The target is a protein of the Activator of Hsp90 ATPase 1 family, or possibly one domain of it. Its binding site combines a helix, a neighboring strand and several loops, and the binder is a nanobody.

Target sequence: MRPAAGEVLHFSEDPTIEVFVPHVAATAVEPAAYVWAVGHDRAPDYWFPRQCPRAMAWVGPGTTTADQFRIIGEGSGTRVHAVEYGWLEAIRTVELYAYRLPAADFAPHDAAVVATTEVRPLGPPKRVGDLFALHAEAGIQLRVLPNLHEFWDAVVASTLKFSGIRLRNALPRAD

Starting nanobody: QVQLQESGGGLVQAGGSLRLSCAASGNILAYLFIGWYRQAPGKEREFVAAIDSEGVTYYADSVKGRFTISRDNAKNTVYLQMNSLKPEDTAVYYCASKTSGYWGQGTQVTVSS

Here is the predicted structure of the unmutated complex.
């Protein structure tokens, strides 16, 4: 589940959205209001329940072979998504939807794209389906851990590209 | 479209200090996860320090207690204060946005004994 050419995606558990209205995110550093979406390469960041904490890493420019082997594993692909055991049932059962939005309404904003005006979807939302199968088909390692924090520390200290989403929802750091 | 520019490198004697700066083009630094990395000749690039958008800091064991990363969002700049420098700290230092994949061009730090 990735956007087609000329399109970006907004993932949601709400299948009833008719129009996307710009909003200020609760954690925003600046007061600007945005509609948020993602492009082709970052769509996999959102193949999860909205509140699911996930630590993700992948090979990019400047990634050393040593870090790829240490973090992802030799012969284990180029991208890993780590989650905690407590989220497996939610991942298996979530009703996740993708809304197709016109890319022309959006501008780059860090790892995402944003619009500053209302955006109407190009059609009805699509059910994303089996998230485990989606990861497998994309060649993305799905790793299940008792606690994300040691893995996240190792990822940050590596030469990999990375994304951590909803990490405040992860279990507290183990002693 | 985002460009990162390192500055502040140079030659310094062992035990000395330097402050590196990483400035971003555009006014987006506030939501970037910025890391400093270094590469010495003949060695692999290695992690030094990072600061996330909420100000949480991360350090390699080899620099803990000597280096301090900080963020000044009003100046759109991340700093690496390097104290108690050792010859082993000699490298090209790069800043990067790891979430966006943007890298700077690097700045040379040379620590003489």
């Amino acid at each position: 589940m990735r956007p087609a050419a000329g399109e970006v995606l907004h993932f949601s558990e709400d299948p009833t959205i008719e129009v996307f209205v710009p909003h200020v995110a609760a954690t925003a550093v600046e007061p600007a209001a945005y509609v948020w979406a993602v492009g082709h390469d970052r769509a996999p960041d959102y193949w999860f329940p909205r509140q699911c904490p996930r630590a993700m890493a992948w090979v990019g420019p400047g990634t050393t072979t040593a870090d790829q082997f240490r973090i992802i594993g030799e012969g284990s692909g180029t991208r890993v998504h780590a989650v905690e055991y407590g989220w497996l049932e939610a991942i298996r059962t979530v009703e996740l939807y993708a809304y197709r939005l016109p890319a022309a309404d959006f501008a780059p904003h860090d790892a995402a794209v944003v619009a500053t005006t209302e955006v109407r979807p190009l059609g009805p939302p699509k059910r994303v389906g089996d998230l485990f199968a989606l990861h497998a088909e994309a060649g993305i390692q799905l790793r299940v851990l008792p606690n994300l924090h040691e893995f996240w520390d190792a990822v940050v200290a590596s030469t990999l590209k990375f994304s951590g989403i909803r990490l405040r929802n992860a279990l507290p750091r183990a002693d | 479209q985002v460009q990162l520019q390192e500055s502040g490198g140079g030659l310094v004697q062992a035990g000395g200090s330097l402050r590196l700066s990483c400035a971003a083009s555009g006014n987006i630094l506030a939501y970037l996860f910025i890391g400093w990395y270094r590469q010495a000749p003949g060695k692999e690039r290695e992690f030094v320090a990072a600061i996330d958008s909420e100000g949480v800091t991360y350090y390699a064991d080899s620099v803990k207690g000597r280096f301090t990363i900080s963020r000044d969002n009003a100046k759109n700049t991340v700093y690496l204060q390097m104290n108690s420098l050792k010859p082993e700290d000699t490298a090209v230092y790069y800043c990067a946005s790891k979430t966006s994949g943007y890298w700077g061009q690097g700045t040379q730090v040379t620590v003489s004994s």

The target's helix presents W152 and V156, its strand includes K161 to S163, and its loops contribute V29, E30, P61 and D110. Numbering is sequential along each chain and follows no antibody scheme. All structures and changes in binding described here are computed, and none is measured. Each mutant is built on and compared with the reference, the best design so far, which at first is the starting nanobody.

The mutant Y31I+Y58F is a poorer predicted binder. In the reference, Y31 of CDR1 hydrogen bonds to target E30 and lies against H109, while Y58 of CDR2 rests on target V156. Both changes remove a hydroxyl, and isoleucine also gives up the ring. The mutant cannot be placed reliably on the target, and neither change can be singled out.

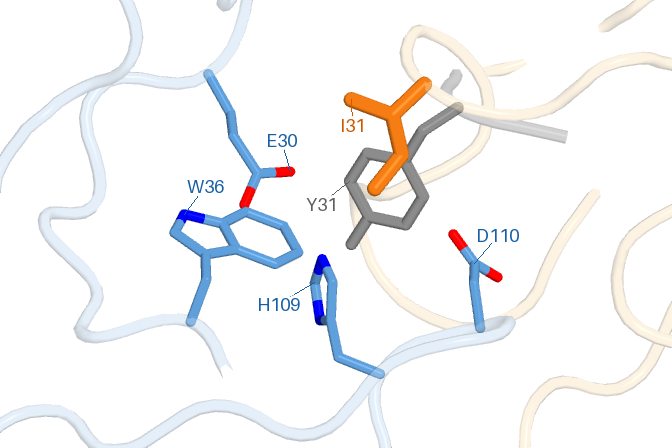
Y31I is shown with target E30, W36, H109 and D110, with the old side chain in gray, the new one in orange and target residues in blue. In every panel, a dashed line is a polar contact in that particular model; the description keeps to bonds found in a majority of the models.

S100A, in CDR3, is predicted to be deleterious. The serine hydrogen bonds to target D110, which the methyl group of alanine cannot do. That loss is a plausible cause, although the modelled complex is too uncertain to confirm it.

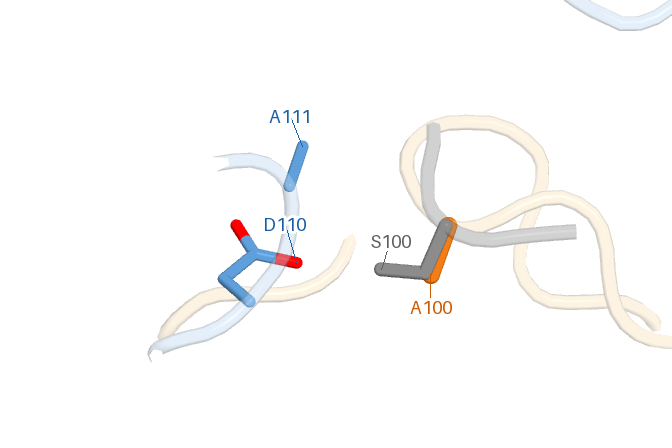
S100A is shown beside target D110 and A111.

K98R, also in CDR3, is predicted to be neutral and is not kept. Lysine hydrogen bonds to the target backbone at S158 and L160 and leans on F162. Arginine preserves the charge and these contacts, and also bonds to the backbone of T159. However, framework residues Y37 and W103 lose their own bonds to the target backbone, which may cancel the gain.

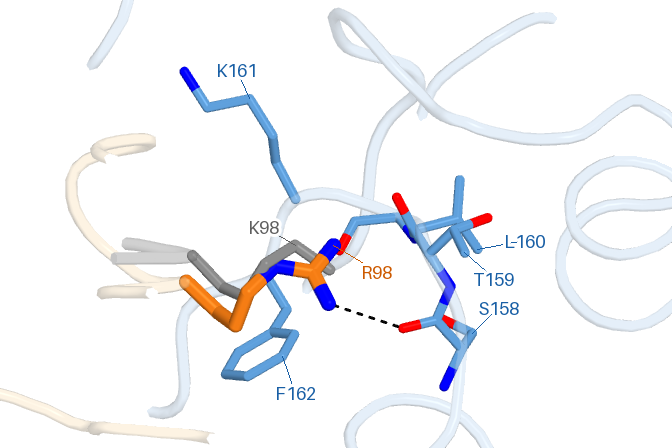
K98R is shown with target S158, T159, L160, K161 and F162.

With S100K, the modelled interaction gets weaker. Lysine might seem a natural partner for the acidic target D110, but no dependable pose emerges to show such a pairing. Opposite charges help only when geometry allows, and the long side chain may not fit where serine makes its hydrogen bond.

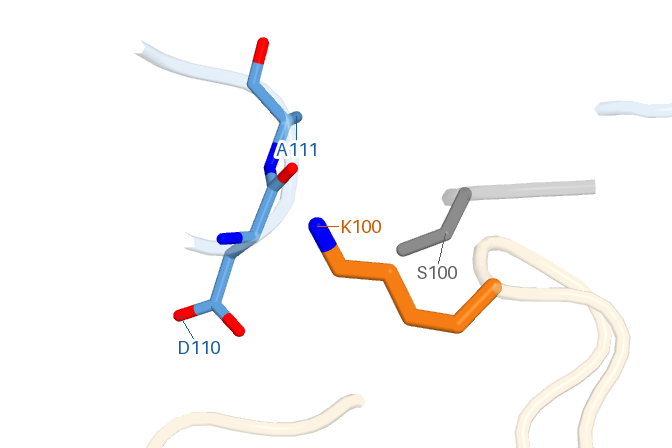
S100K is shown beside target D110 and A111.

Y31N+Y58M is computed to be unfavorable. Asparagine can still form hydrogen bonds and methionine is hydrophobic, but neither offers the flat ring that the tyrosines set against target H109 and V156. Lost packing is a possible reason, though the new contacts are uncertain and the effects of the two changes cannot be separated.

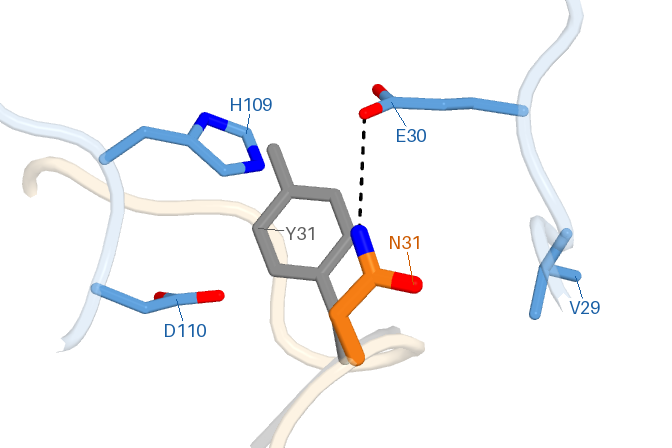
Y31N is shown with target V29, E30, H109 and D110.

S100E gives stronger predicted binding, and this mutant becomes the reference. Glutamate trades the serine's hydrogen bond to target D110 for one to the backbone of A111, and lies alongside D110. Two nearby negative charges would ordinarily repel, so the new bond and packing presumably outweigh that cost. Charge alone would be a misleading guide for both lysine and glutamate here.

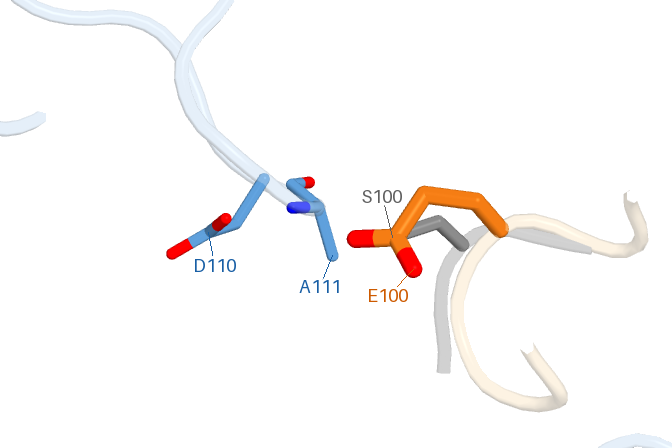
S100E is shown beside target D110 and A111.

L32V+F33V+K98G+G101N is a far better predicted binder, and all four changes are carried forward. In CDR1, V32 gives up the leucine's marginal contact with target D110, while V33 keeps target V156 and F162 but no longer reaches W152. In CDR3, N101 settles against target P61, where glycine only grazed K161. G98 exchanges the lysine's side-chain contacts for a hydrogen bond between its own backbone and that of target F162.

Elsewhere, binder L29, F47 and Y58 gain contacts with target V29, S158 and D153, respectively, while binder Y31 leaves V29 and E30. Smaller side chains at 33 and 98 may let CDR3 approach the target strand more closely, but no single change can be credited.

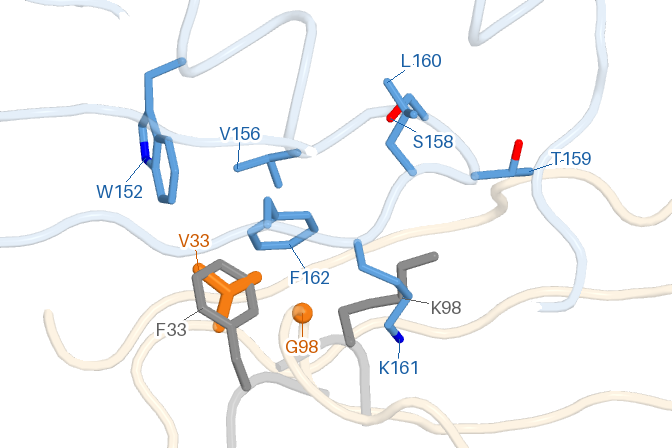
K98G and F33V are shown with target W152, V156 and the stretch from S158 to F162.

With T99V, predicted binding is much weaker. In the reference, this CDR3 threonine nestles among target R42, A111 and S163. Valine retains A111 and bonds to R42 through its backbone, but loses S163. Binder V2 also gains contact with target D110, and binder L29 loses target V29. Since valine nearly matches threonine in shape, the result suggests that this partly polar pocket prefers a hydroxyl to a methyl group.

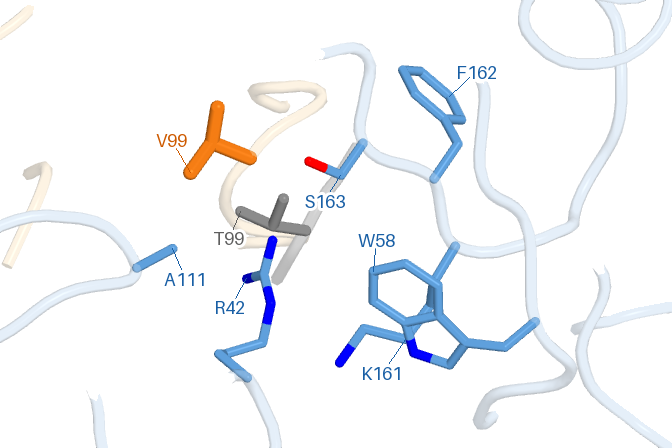
T99V is shown among target R42, W58, A111, K161, F162 and S163.

V56D+G98L+T99D+E100S is predicted to be strongly deleterious, and no reliable complex is obtained. In the reference, V56 of CDR2 has no lasting target contact, whereas G98 and E100 bond through their backbones to target F162 and K161. Leucine may crowd that close approach, and aspartate may bring an unwelcome charge into the threonine's pocket, but the individual effects are unknown.

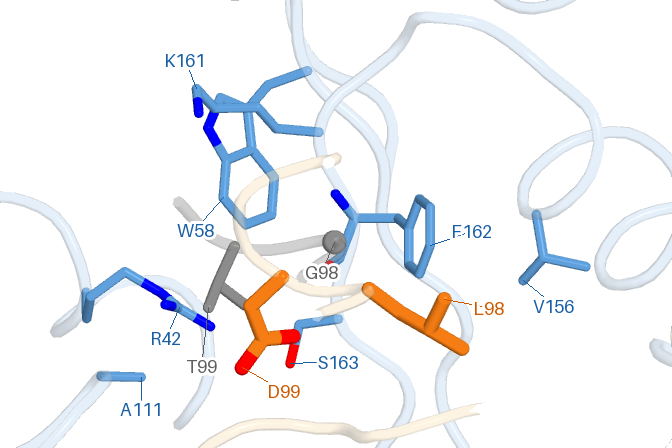
T99D and G98L are shown with target R42, W58, A111, V156 and K161 to S163.

E54D makes the modelled interaction much weaker. The change shortens an acidic CDR2 side chain by one methylene group. Neither residue makes a persistent contact with the target, so the contacts do not explain this large effect.

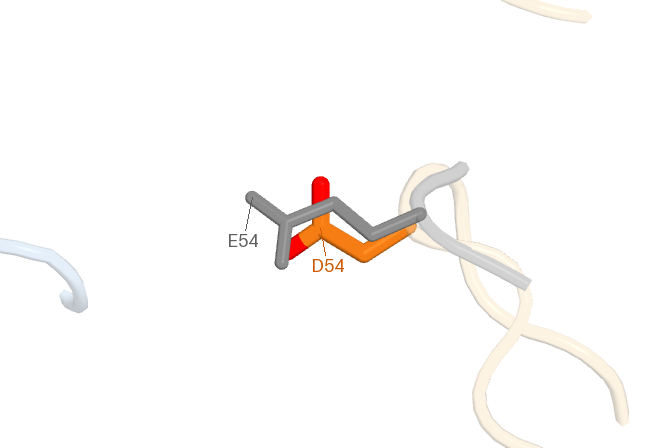
E54D is shown with no target residue near enough to be drawn.

E54D+E100S is computed to be favorable and becomes the reference. D54 still has no steady partner, and S100 keeps the backbone hydrogen bond that glutamate made to target K161. In CDR1, A30 replaces L29 against target V29, and Y31 bonds to that residue's backbone.

Comparison with E54D alone shows that E100S is responsible for the predicted recovery when D54 is present, although its unchanged contact does not reveal why. Position 100 thus returns to serine. The earlier advantage of glutamate may have depended on its bond to target A111, which is absent from the remodelled interface.

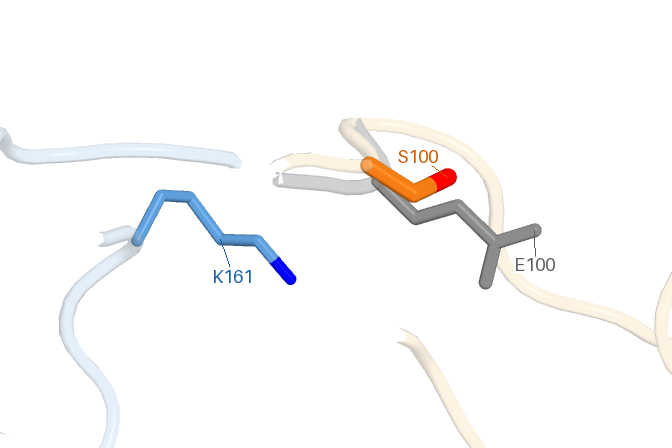
E100S is shown beside target K161.

Y58D+A96I is a far poorer predicted binder. In the reference, Y58 lies against D153 and V156 of the target helix, while A96 of CDR3 only brushes target K161. Aspartate removes the ring and could repel D153, and isoleucine may be too bulky for the alanine's place. The mutant's pose is uncertain, and either change or both could be responsible.

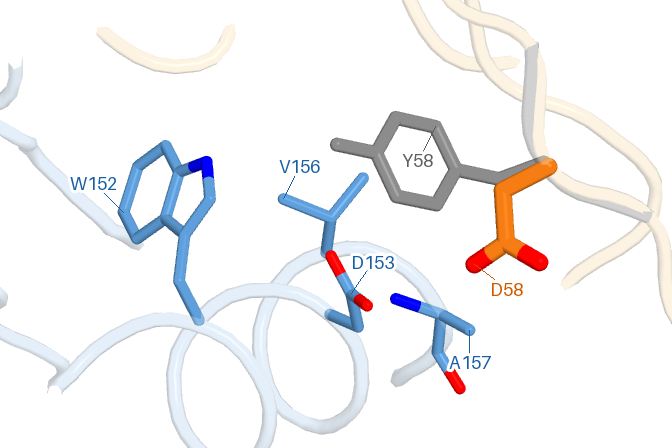
Y58D is shown laid onto the reference's pose, with target W152, D153, V156 and A157.

T99S leaves predicted binding about the same, so the reference keeps threonine. Serine gives up the threonine's packing but hydrogen bonds to target D110, and its backbone bonds to R42 and F162. Binder Y31 meanwhile loses its bond to target V29. Tolerance of serine, unlike valine, supports the idea that the hydroxyl matters more here than the methyl group.

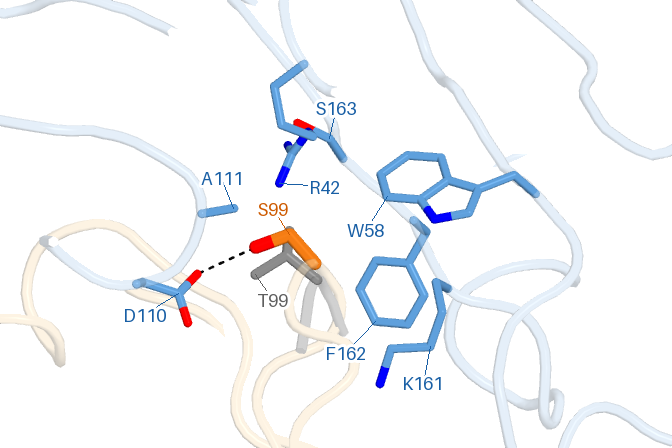
T99S is shown among target R42, W58, D110, A111 and K161 to S163.

With V33M, the modelled interaction gets much weaker. The CDR1 valine rests on target F162, whereas the mutant has no dependable placement. The starting nanobody accommodates a larger phenylalanine here, so size alone is an incomplete explanation. The remodelled interface may leave less room for a long, flexible side chain.

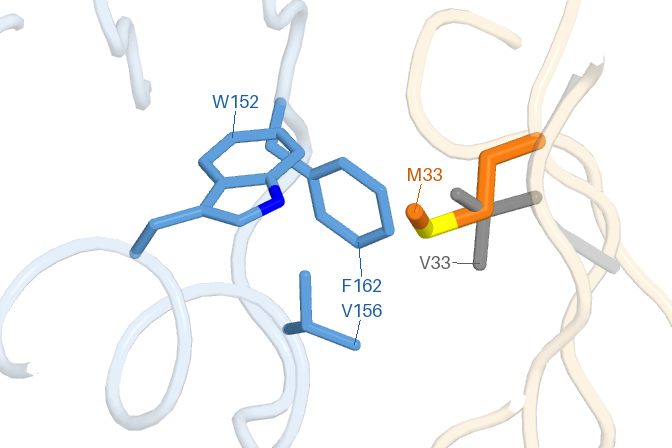
V33M is shown with target W152, V156 and F162.

G98A+T99S is computed to be strongly unfavorable. Alanine keeps the backbone bond to target F162 and adds packing against it, while serine bonds to target D110 and, through its backbone, to R42. Binder Y31 again loses its bond to target V29. Because T99S alone is predicted to be neutral, the penalty points to G98A, at least alongside S99. The contacts do not show why, but the loop may need a backbone conformation that glycine adopts more easily.

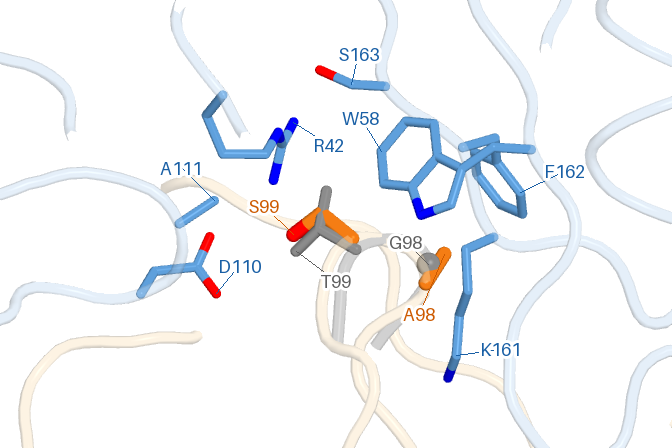
T99S and G98A are shown with target R42, W58, D110, A111 and K161 to S163.

The best design overall is the reference obtained with E54D+E100S. It differs from the starting nanobody by L32V+F33V+E54D+K98G+G101N and is a far better predicted binder, with a confidently modelled interface.

Final nanobody: QVQLQESGGGLVQAGGSLRLSCAASGNILAYVVIGWYRQAPGKEREFVAAIDSDGVTYYADSVKGRFTISRDNAKNTVYLQMNSLKPEDTAVYYCASGTSNYWGQGTQVTVSS

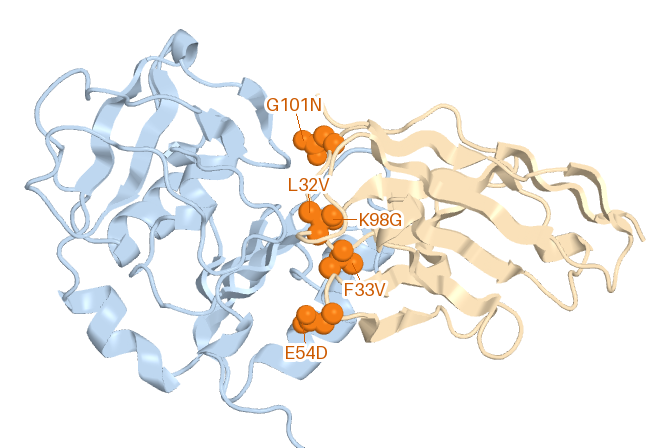
The final complex is shown with the target in pale blue, the binder in pale orange and the side chains that differ from the start as orange spheres.

For this target, the predictions favor a CDR3 that lies close along the strand, with the backbones of binder S97 and S100 bonding to target K161 and that of G98 to target F162. In this arrangement, position 98 is best left as glycine, and position 99 calls for a small hydroxyl-bearing side chain near target R42, A111 and S163. The preference at 100 depends on context, with serine favored over glutamate when binder D54 is present.

Around this core, the predictions favor a compact valine at 33 against target F162 and retention of the tyrosines at 31, by target A28 and V29, and at 58, on D153 and V156, although neither tyrosine is tested alone. Binder F47 on target A157 and S158, and binder N101 and W103 at target P61, extend the interface. The models argue against adding bulk at 33 or 98 in the final arrangement, removing the hydroxyl at 99, choosing residues by charge alone, and assuming that a position without target contacts, such as 54, is free to vary.